The binder covers a mostly helical face of an HTH MarR-type domain-containing protein from Alteromonadaceae. Nonpolar side chains lie along the middle of this surface, with charged residues, many of them acidic, around the edges. Every structure and outcome here is computed by a predictive model, and none is measured.

Target: MVVGDFGKLIALVRNLMMAKLDDALKAYDLTSSQYGVLKTIVESKADTLATLCETMQHDKGAMSRILSRMEEKSLIVRKPCPDDGRAFKLALSDKALALYPQTVELVEEIYGQALKGAEPAEREQFFSVLEKCRDNLS

Starting binder: EGDKRKVVKKYIKKVKKVAKKVKKDPDEESLERLKRKAKIVKEVYNVLKERLEDDDDVDNEDFKEIIKSFKSLIKKLEKLLKKLKKKQ

The two are predicted to dock like this:
Amino acid sequence: MVVGDFGKLIALVRNLMMAKLDDALKAYDLTSSQYGVLKTIVESKADTLATLCETMQHDKGAMSRILSRMEEKSLIVRKPCPDDGRAFKLALSDKALALYPQTVELVEEIYGQALKGAEPAEREQFFSVLEKCRDNLS
Amino acid sequence: EGDKRKVVKKYIKKVKKVAKKVKKDPDEESLERLKRKAKIVKEVYNVLKERLEDDDDVDNEDFKEIIKSFKSLIKKLEKLLKKLKKKQ
Repeated sequence: MVVGDFGKLIALVRNLMMAKLDDALKAYDLTSSQYGVLKTIVESKADTLATLCETMQHDKGAMSRILSRMEEKSLIVRKPCPDDGRAFKLALSDKALALYPQTVELVEEIYGQALKGAEPAEREQFFSVLEKCRDNLS
Repeated sequence: EGDKRKVVKKYIKKVKKVAKKVKKDPDEESLERLKRKAKIVKEVYNVLKERLEDDDDVDNEDFKEIIKSFKSLIKKLEKLLKKLKKKQ
């Protein structure tokens, strides 16, 4: 295993996982990207275009299009800031909140399938290495 | 609107049912599954709590009952998981 394999494997696993998530999430009229936004808002309290882009390391133009599509699907709502009429915050709609538990369970089942055969200690080392990669590239 | 509240209440019942099964017959896989459900319950609780604080015009009685149910479930799940962890 050489360092050059790192980027290829990360991209392949990401692409395979995204395809599995997209297929499974069709039942909820969600894409994997839209699920990622919902999860990020809930976990990270990232509630603006800027904070979502920073947290998810996503291009602002692409994120703006994803958010617009999510508004069209009534998955998110915009709440104006009381003291700044040009600022707004994003929140899960009632529709998204109702779907959220089932979609998290579905996604985490897929993650479990991807990690099948990895023992608990092996998983801990894997997550630790990924966290180091995140920190080194930040 | 009323259908979305029904879905949330149904999830609470589902988690309670799973917790009863795990209490009777705990194993490593079922315990991990219960831990994941407890995390989701906490996430939904936090969203509902923040929503109640931000929106005084919403029907607070129904939301207050749902929030109390989530809070009660979280306490029960944490106690059960702590108890089952000691048996390992």

The starting design, an 88-residue minibinder, faces the target with helices 1 and 2 and serves as the first lead. All changes are made in the binder.

## Variant 1: positions 7 and 54

Changing V to S at position 7 and D to E at position 54 is predicted to strengthen binding. On helix 1, V7 rests against target A98, whereas the hydroxyl of S7 hydrogen-bonds to that residue's backbone. On helix 2, D54 grazes target K79, and E54 has no lasting partner in this model. The hydrogen bond is a plausible cause, though untested alone. Both changes enter the current lead.

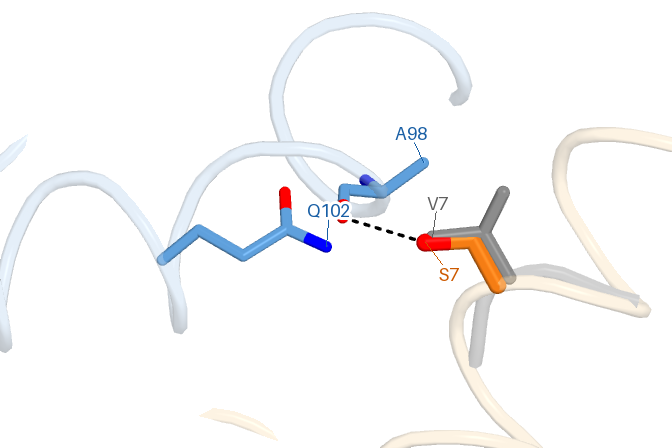
V to S at position 7 near target A98 and Q102, with the old side chain gray, the new one orange and target residues blue. The close-ups each come from a single predicted structure, whose polar contacts are dashed; only those that persist from model to model count as bonds in the text.

## Variant 2: position 47

With V to L at position 47, predicted affinity is lower. Both side chains reach from helix 2 to target V42 and L97, but binder E43 loses its packing against target Y100. Leucine may fit less well and disturb its neighbors. V47 stays.

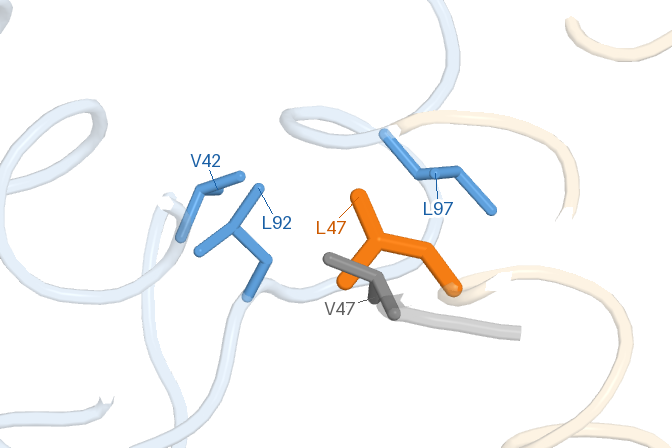
V to L at position 47, with target V42, L92 and L97.

## Variant 3: positions 11 and 40

Y to F at position 11, with I to P at position 40, is predicted to be very damaging. On helix 1, F11 still meets target P101 and E105 but lacks the hydroxyl that bonds to E105. P40 keeps isoleucine's contacts with target P101 and V104, yet proline lacks a backbone NH and may distort helix 2. Either could be responsible, and neither is kept.

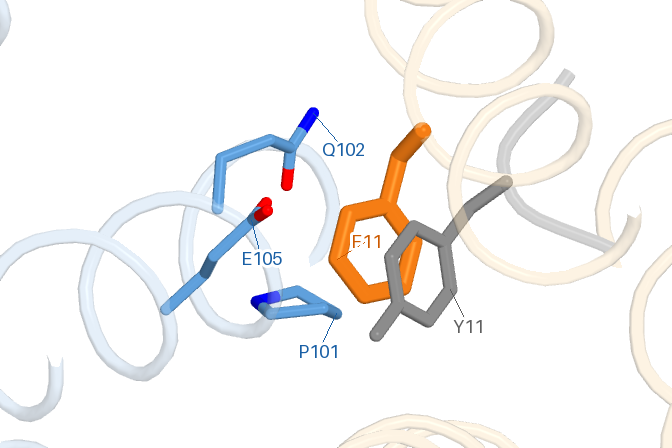
Y to F at position 11, with target P101, Q102 and E105.

## Variant 4: position 4

K to M at position 4 makes the design more likely to bind, by the model. Early in helix 1, lysine lies against target D94, K95 and A98. Methionine exchanges the K95 contact for L97, and binder S7 now also nestles against A98. A flexible, uncharged chain seems to suit this nonpolar patch. M4 joins the current lead.

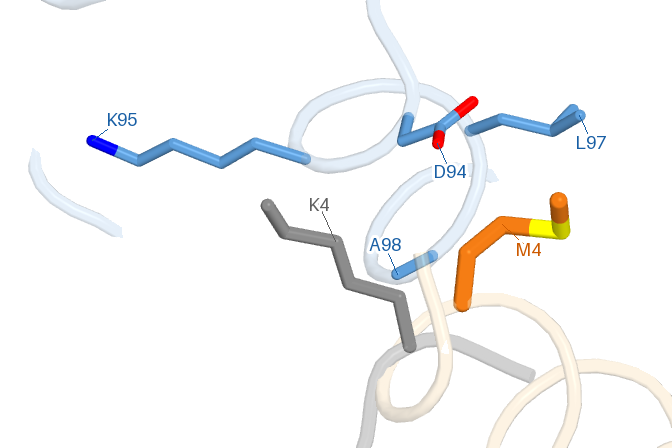
K to M at position 4, with target D94, K95, L97 and A98.

## Variant 5: positions 8, 36, 43 and 51

This variant combines V to L at position 8, R to I at position 36, E to D at position 43 and R to I at position 51. Predicted affinity is higher.

On helix 1, L8 presses against target L97, which valine only brushes. On helix 2, I36 preserves the contact with target E108. D43 still meets target V42 but gives up glutamate's links to target K39 and Y100, while I51 loses arginine's salt bridge to target D94 and backbone hydrogen bonds to L92 and S93. Elsewhere, binder R33 pairs with target E109, and binder K37 settles against E105. Better packing may outweigh the lost polar bonds, but no single change can be credited. All four are carried forward.

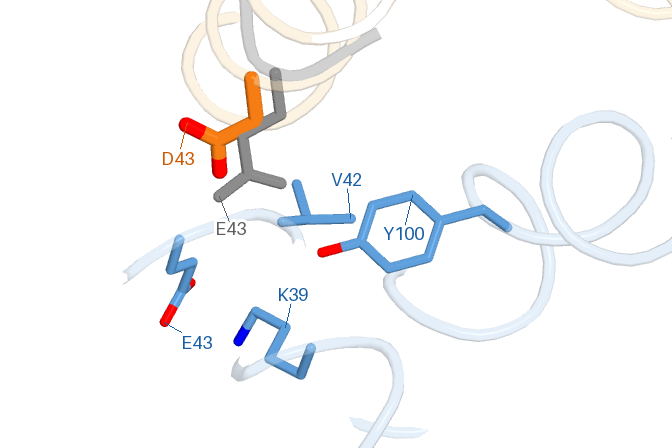
E to D at position 43, with target K39, V42, E43 and Y100.

## Variant 6: positions 11 and 39

Y to H at position 11 and K to R at position 39 are together predicted to weaken binding. The smaller H11 keeps target P101 but loses E105, and on helix 2, R39 fails to reproduce lysine's salt bridge to target E43. Either loss could matter. The current lead stands.

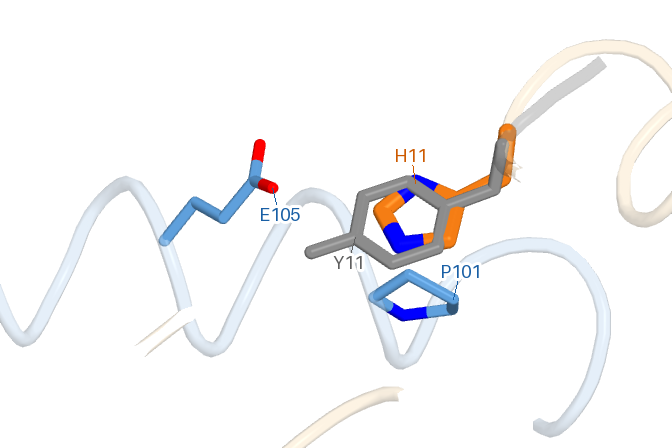
Y to H at position 11, with target P101 and E105.

## Variant 7: positions 43 and 50

D to N at position 43, with E to K at position 50, leaves predicted affinity about level. N43 replaces a repulsive approach to target E43 with a hydrogen bond, and K50, further along helix 2, pairs with target D47. However, binder K39 loses its bridge to target E43, so the effects may cancel. Neither change is adopted.

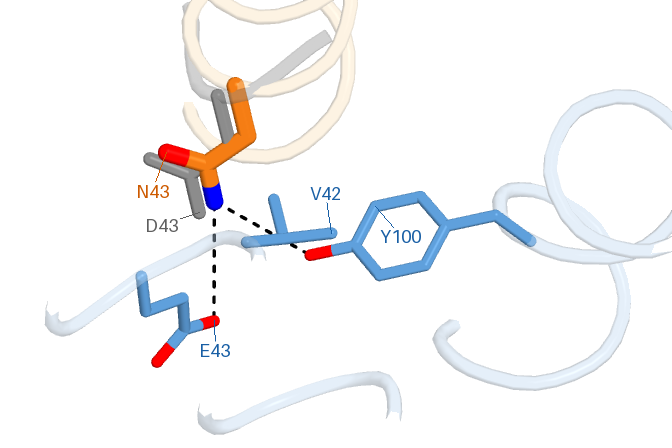
D to N at position 43, with target V42, E43 and Y100.

## Variant 8: position 8

After L to H at position 8, the design is less likely to bind, by the model. Histidine still touches target L97 and adds a hydrogen bond to its backbone. That bond apparently does not repay the cost of putting a polar ring on a nonpolar patch. L8 remains.

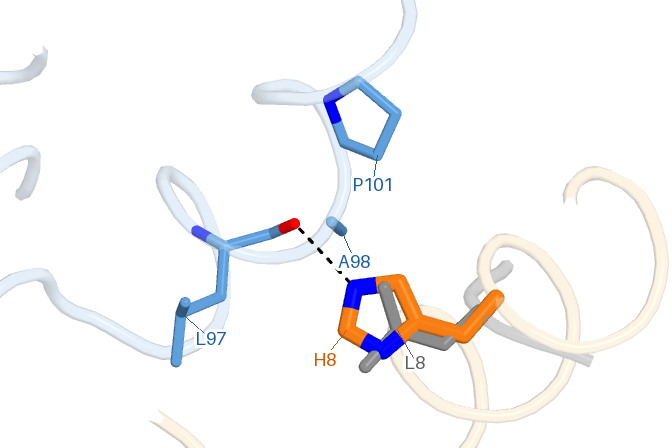
L to H at position 8, with target L97, A98 and P101.

## Variant 9: positions 4 and 33

Predicted affinity falls sharply with M to Q at position 4 and R to Y at position 33. Polar Q4 leaves target L97 for K95, resembling the original lysine. On helix 2, uncharged Y33 cannot form arginine's salt bridge to target E109. Both losses probably contribute, and the variant is dropped.

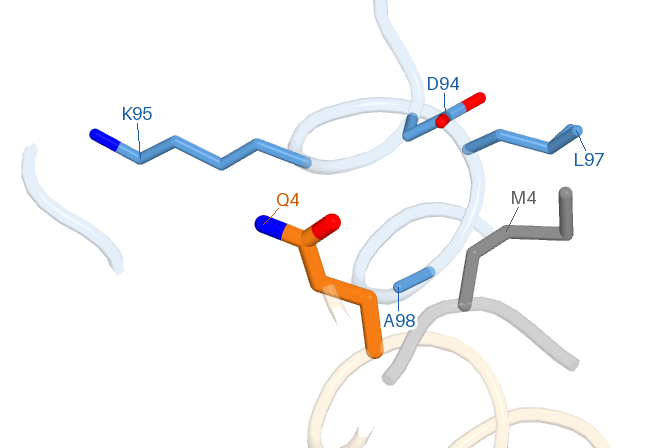
M to Q at position 4, with target D94, K95, L97 and A98.

## Variant 10: positions 46 and 47

N to I at position 46, plus V to A at position 47, is predicted to be damaging. Either side chain at 46 only skims target K45. The short A47 loses target V42 and scarcely reaches L97, making it the likelier cause. The current lead is unchanged.

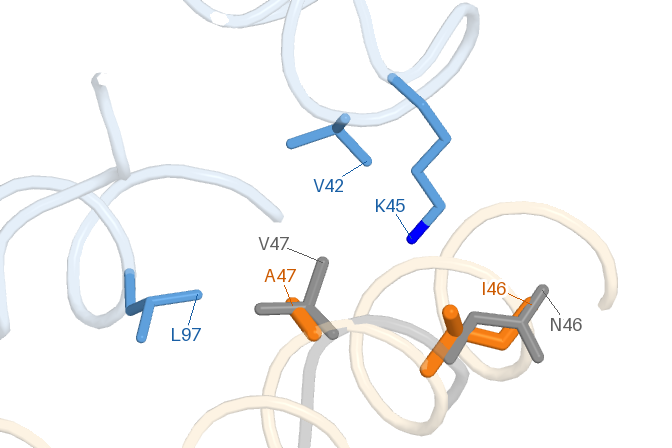
N to I at position 46 and V to A at position 47, with target V42, K45 and L97.

## Variant 11: positions 39 and 47

Changing K to T at position 39 and V to F at position 47 lowers predicted affinity. T39 forfeits the bridge to target E43. F47 extends its reach to target I41, A91 and L92, but binder D43 loses target V42, which hints at crowding. The broader contact does not carry the pair, and neither is retained.

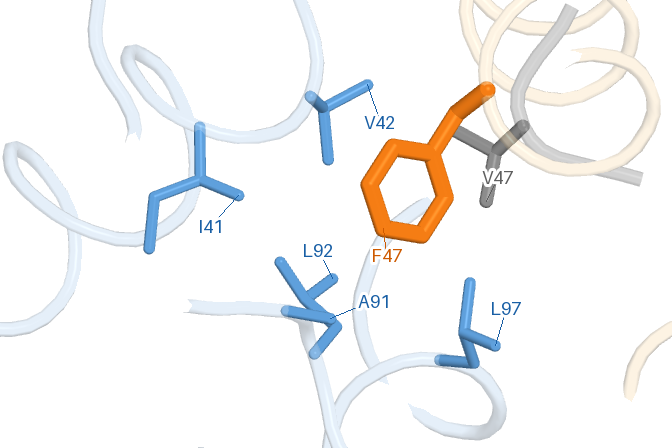
V to F at position 47, with target I41, V42, A91, L92 and L97.

## Variant 12: positions 4, 37, 39 and 48

Here the changes are M to I at position 4, K to N at position 37, K to R at position 39 and L to I at position 48. They are predicted to weaken binding greatly. I4 keeps methionine's partners, and position 48 stays at the fringe of target L97. On helix 2, however, N37 and R39 lose the salt bridges to target E105 and E43, and the bridge from binder R33 to E109 also disappears. Poorer pairing with the acidic rim is a likely explanation. The set is discarded.

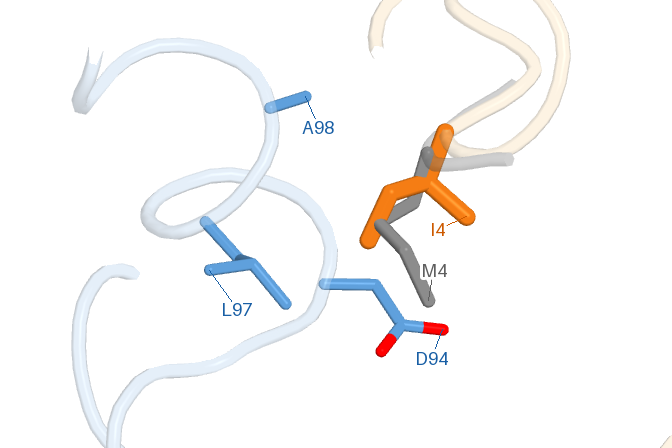
M to I at position 4, with target D94, L97 and A98.

## Variant 13: positions 1, 8, 37 and 54

With E to A at position 1, L to I at position 8, K to A at position 37 and E to I at position 54, predicted affinity is lower. A1, at the binder's tip, sheds both a repulsion and a backbone hydrogen bond with target D94. I8 still meets target L97. A37 loses target E105, and I54 loses the bridge to target K89 that E54 forms in the current lead. The lost charge pairs may outweigh new links from binder D43 to target K39 and Y100. None is kept.

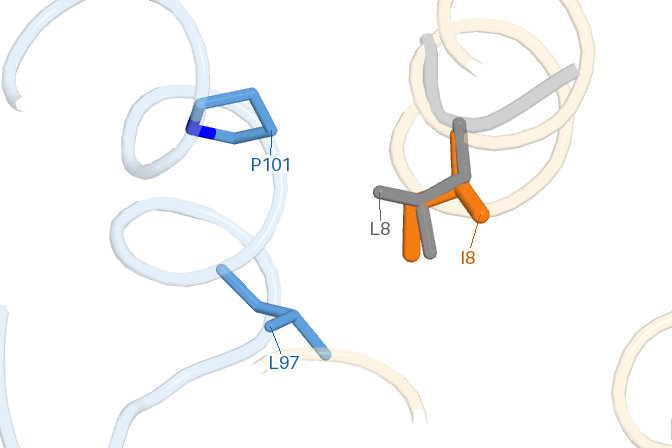
L to I at position 8, with target L97 and P101.

## Variant 14: positions 4, 47, 48 and 54

M to F at position 4, V to A at position 47, L to H at position 48 and E to I at position 54 make binding far less likely, by the model. Bulky F4 keeps only target L97, and binder S7 loses its bond to A98. A47 withdraws from L97, polar H48 moves against it, and I54 cannot pair with target K89. Disruption around L97 and A98 may explain the drop. The current lead stays.

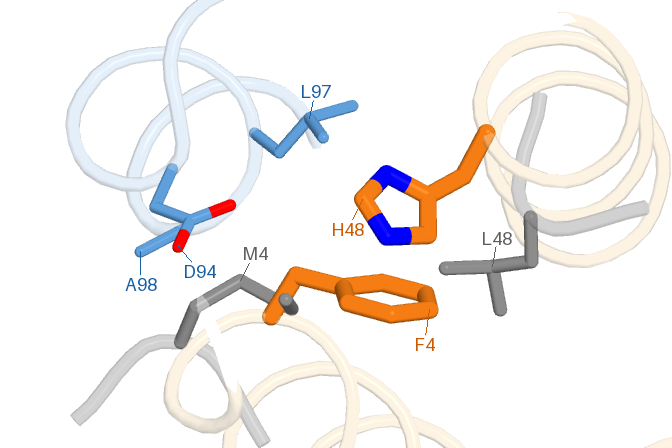
M to F at position 4 and L to H at position 48, with target D94, L97 and A98.

## Variant 15: position 46

N to D at position 46 is predicted to be tolerated, without gain. Asparagine only brushes target K45, and aspartate forms no salt bridge despite its opposite charge. The position appears peripheral, and N46 stays.

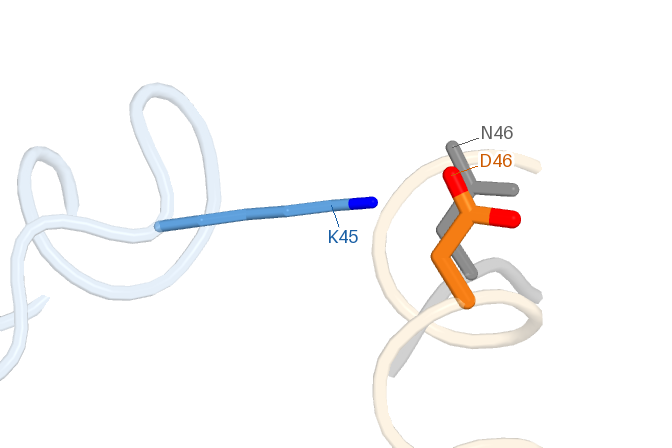
N to D at position 46, with target K45.

## Variant 16: position 11

Predicted affinity hardly moves with Y to W at position 11. Tryptophan covers target P101 and E105 and still hydrogen-bonds to E105, presumably through its ring NH. It seems to do tyrosine's job, and Y11 is retained.

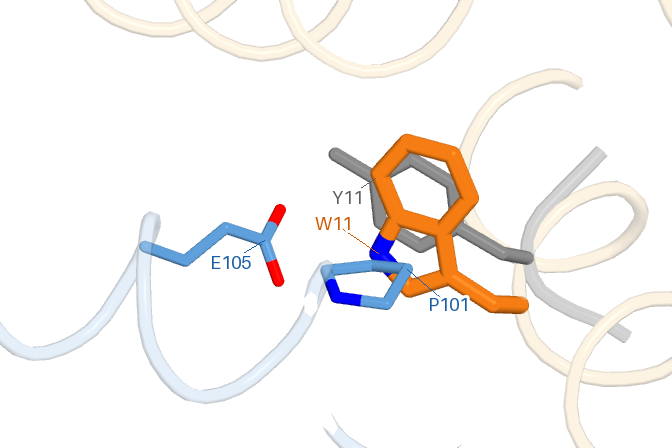
Y to W at position 11, with target P101 and E105.

## Variant 17: position 54

E to R at position 54 is predicted to be neutral. Arginine loses the bridge to target K89 and finds no replacement, suggesting that this outlying pair contributes little, here or in variants 13 and 14. E54 remains.

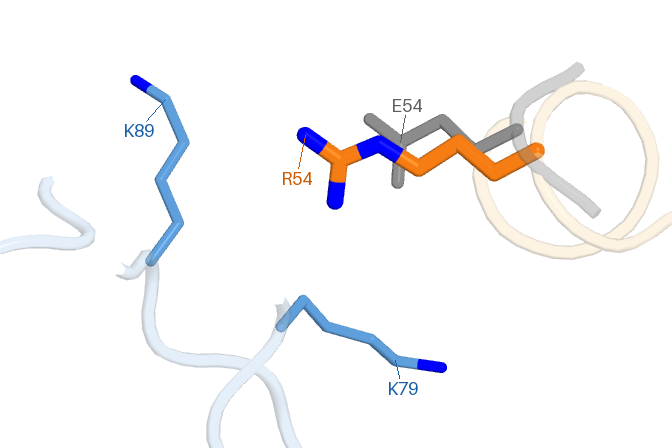
E to R at position 54, with target K79 and K89.

## Variant 18: position 11

Y to L at position 11 is predicted to be severely damaging. The model cannot place this binder reliably, so its contacts offer no explanation. Leucine lacks both the ring and the hydrogen-bond donor shared by tyrosine and tryptophan, which may be the reason. The change is rejected.

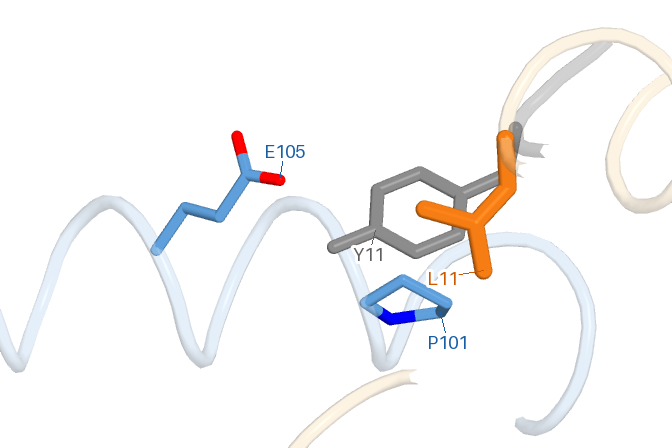
Y to L at position 11, with target P101 and E105.

## What the target asks of a binder

The best design is variant 5, which includes the changes from variants 1 and 4. Its interface is modelled confidently, and its predicted affinity is far above that of the start.

Final binder: EGDMRKSLKKYIKKVKKVAKKVKKDPDEESLERLKIKAKIVKDVYNVLKEILEEDDDVDNEDFKEIIKSFKSLIKKLEKLLKKLKKKQ

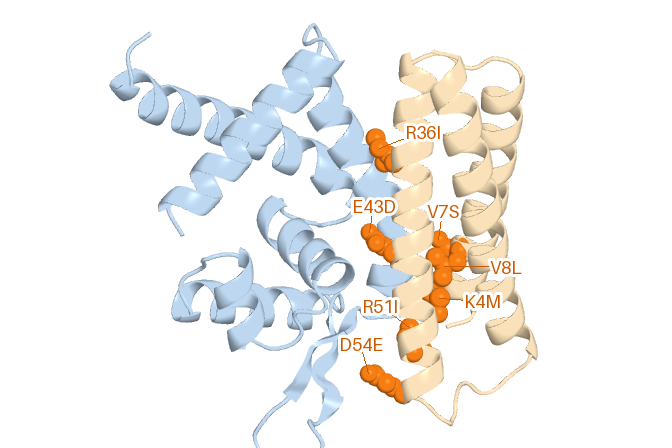
The final complex, with the target pale blue, the binder pale orange and side chains that differ from the start as orange spheres.

The predictions favor a closely fitted nonpolar center: flexible M4 and aliphatic L8 against target L97, compact V47 between target V42 and L97, and I40 over target P101 and V104. S7 adds a hydrogen bond to the backbone of target A98. Position 11 does best with a large aromatic hydrogen-bond donor, Y or W, spanning target P101 and E105.

Around this center, the model favors keeping binder R33, K37 and K39 opposite target E109, E105 and E43, although that evidence comes from combined changes. Positions 46 and 54 appear permissive. The clearest things to avoid are leucine at 11 or 47 and histidine at 8. Proline within helix 2, a polar residue at 4, and alanine or phenylalanine at 47 are also suspect.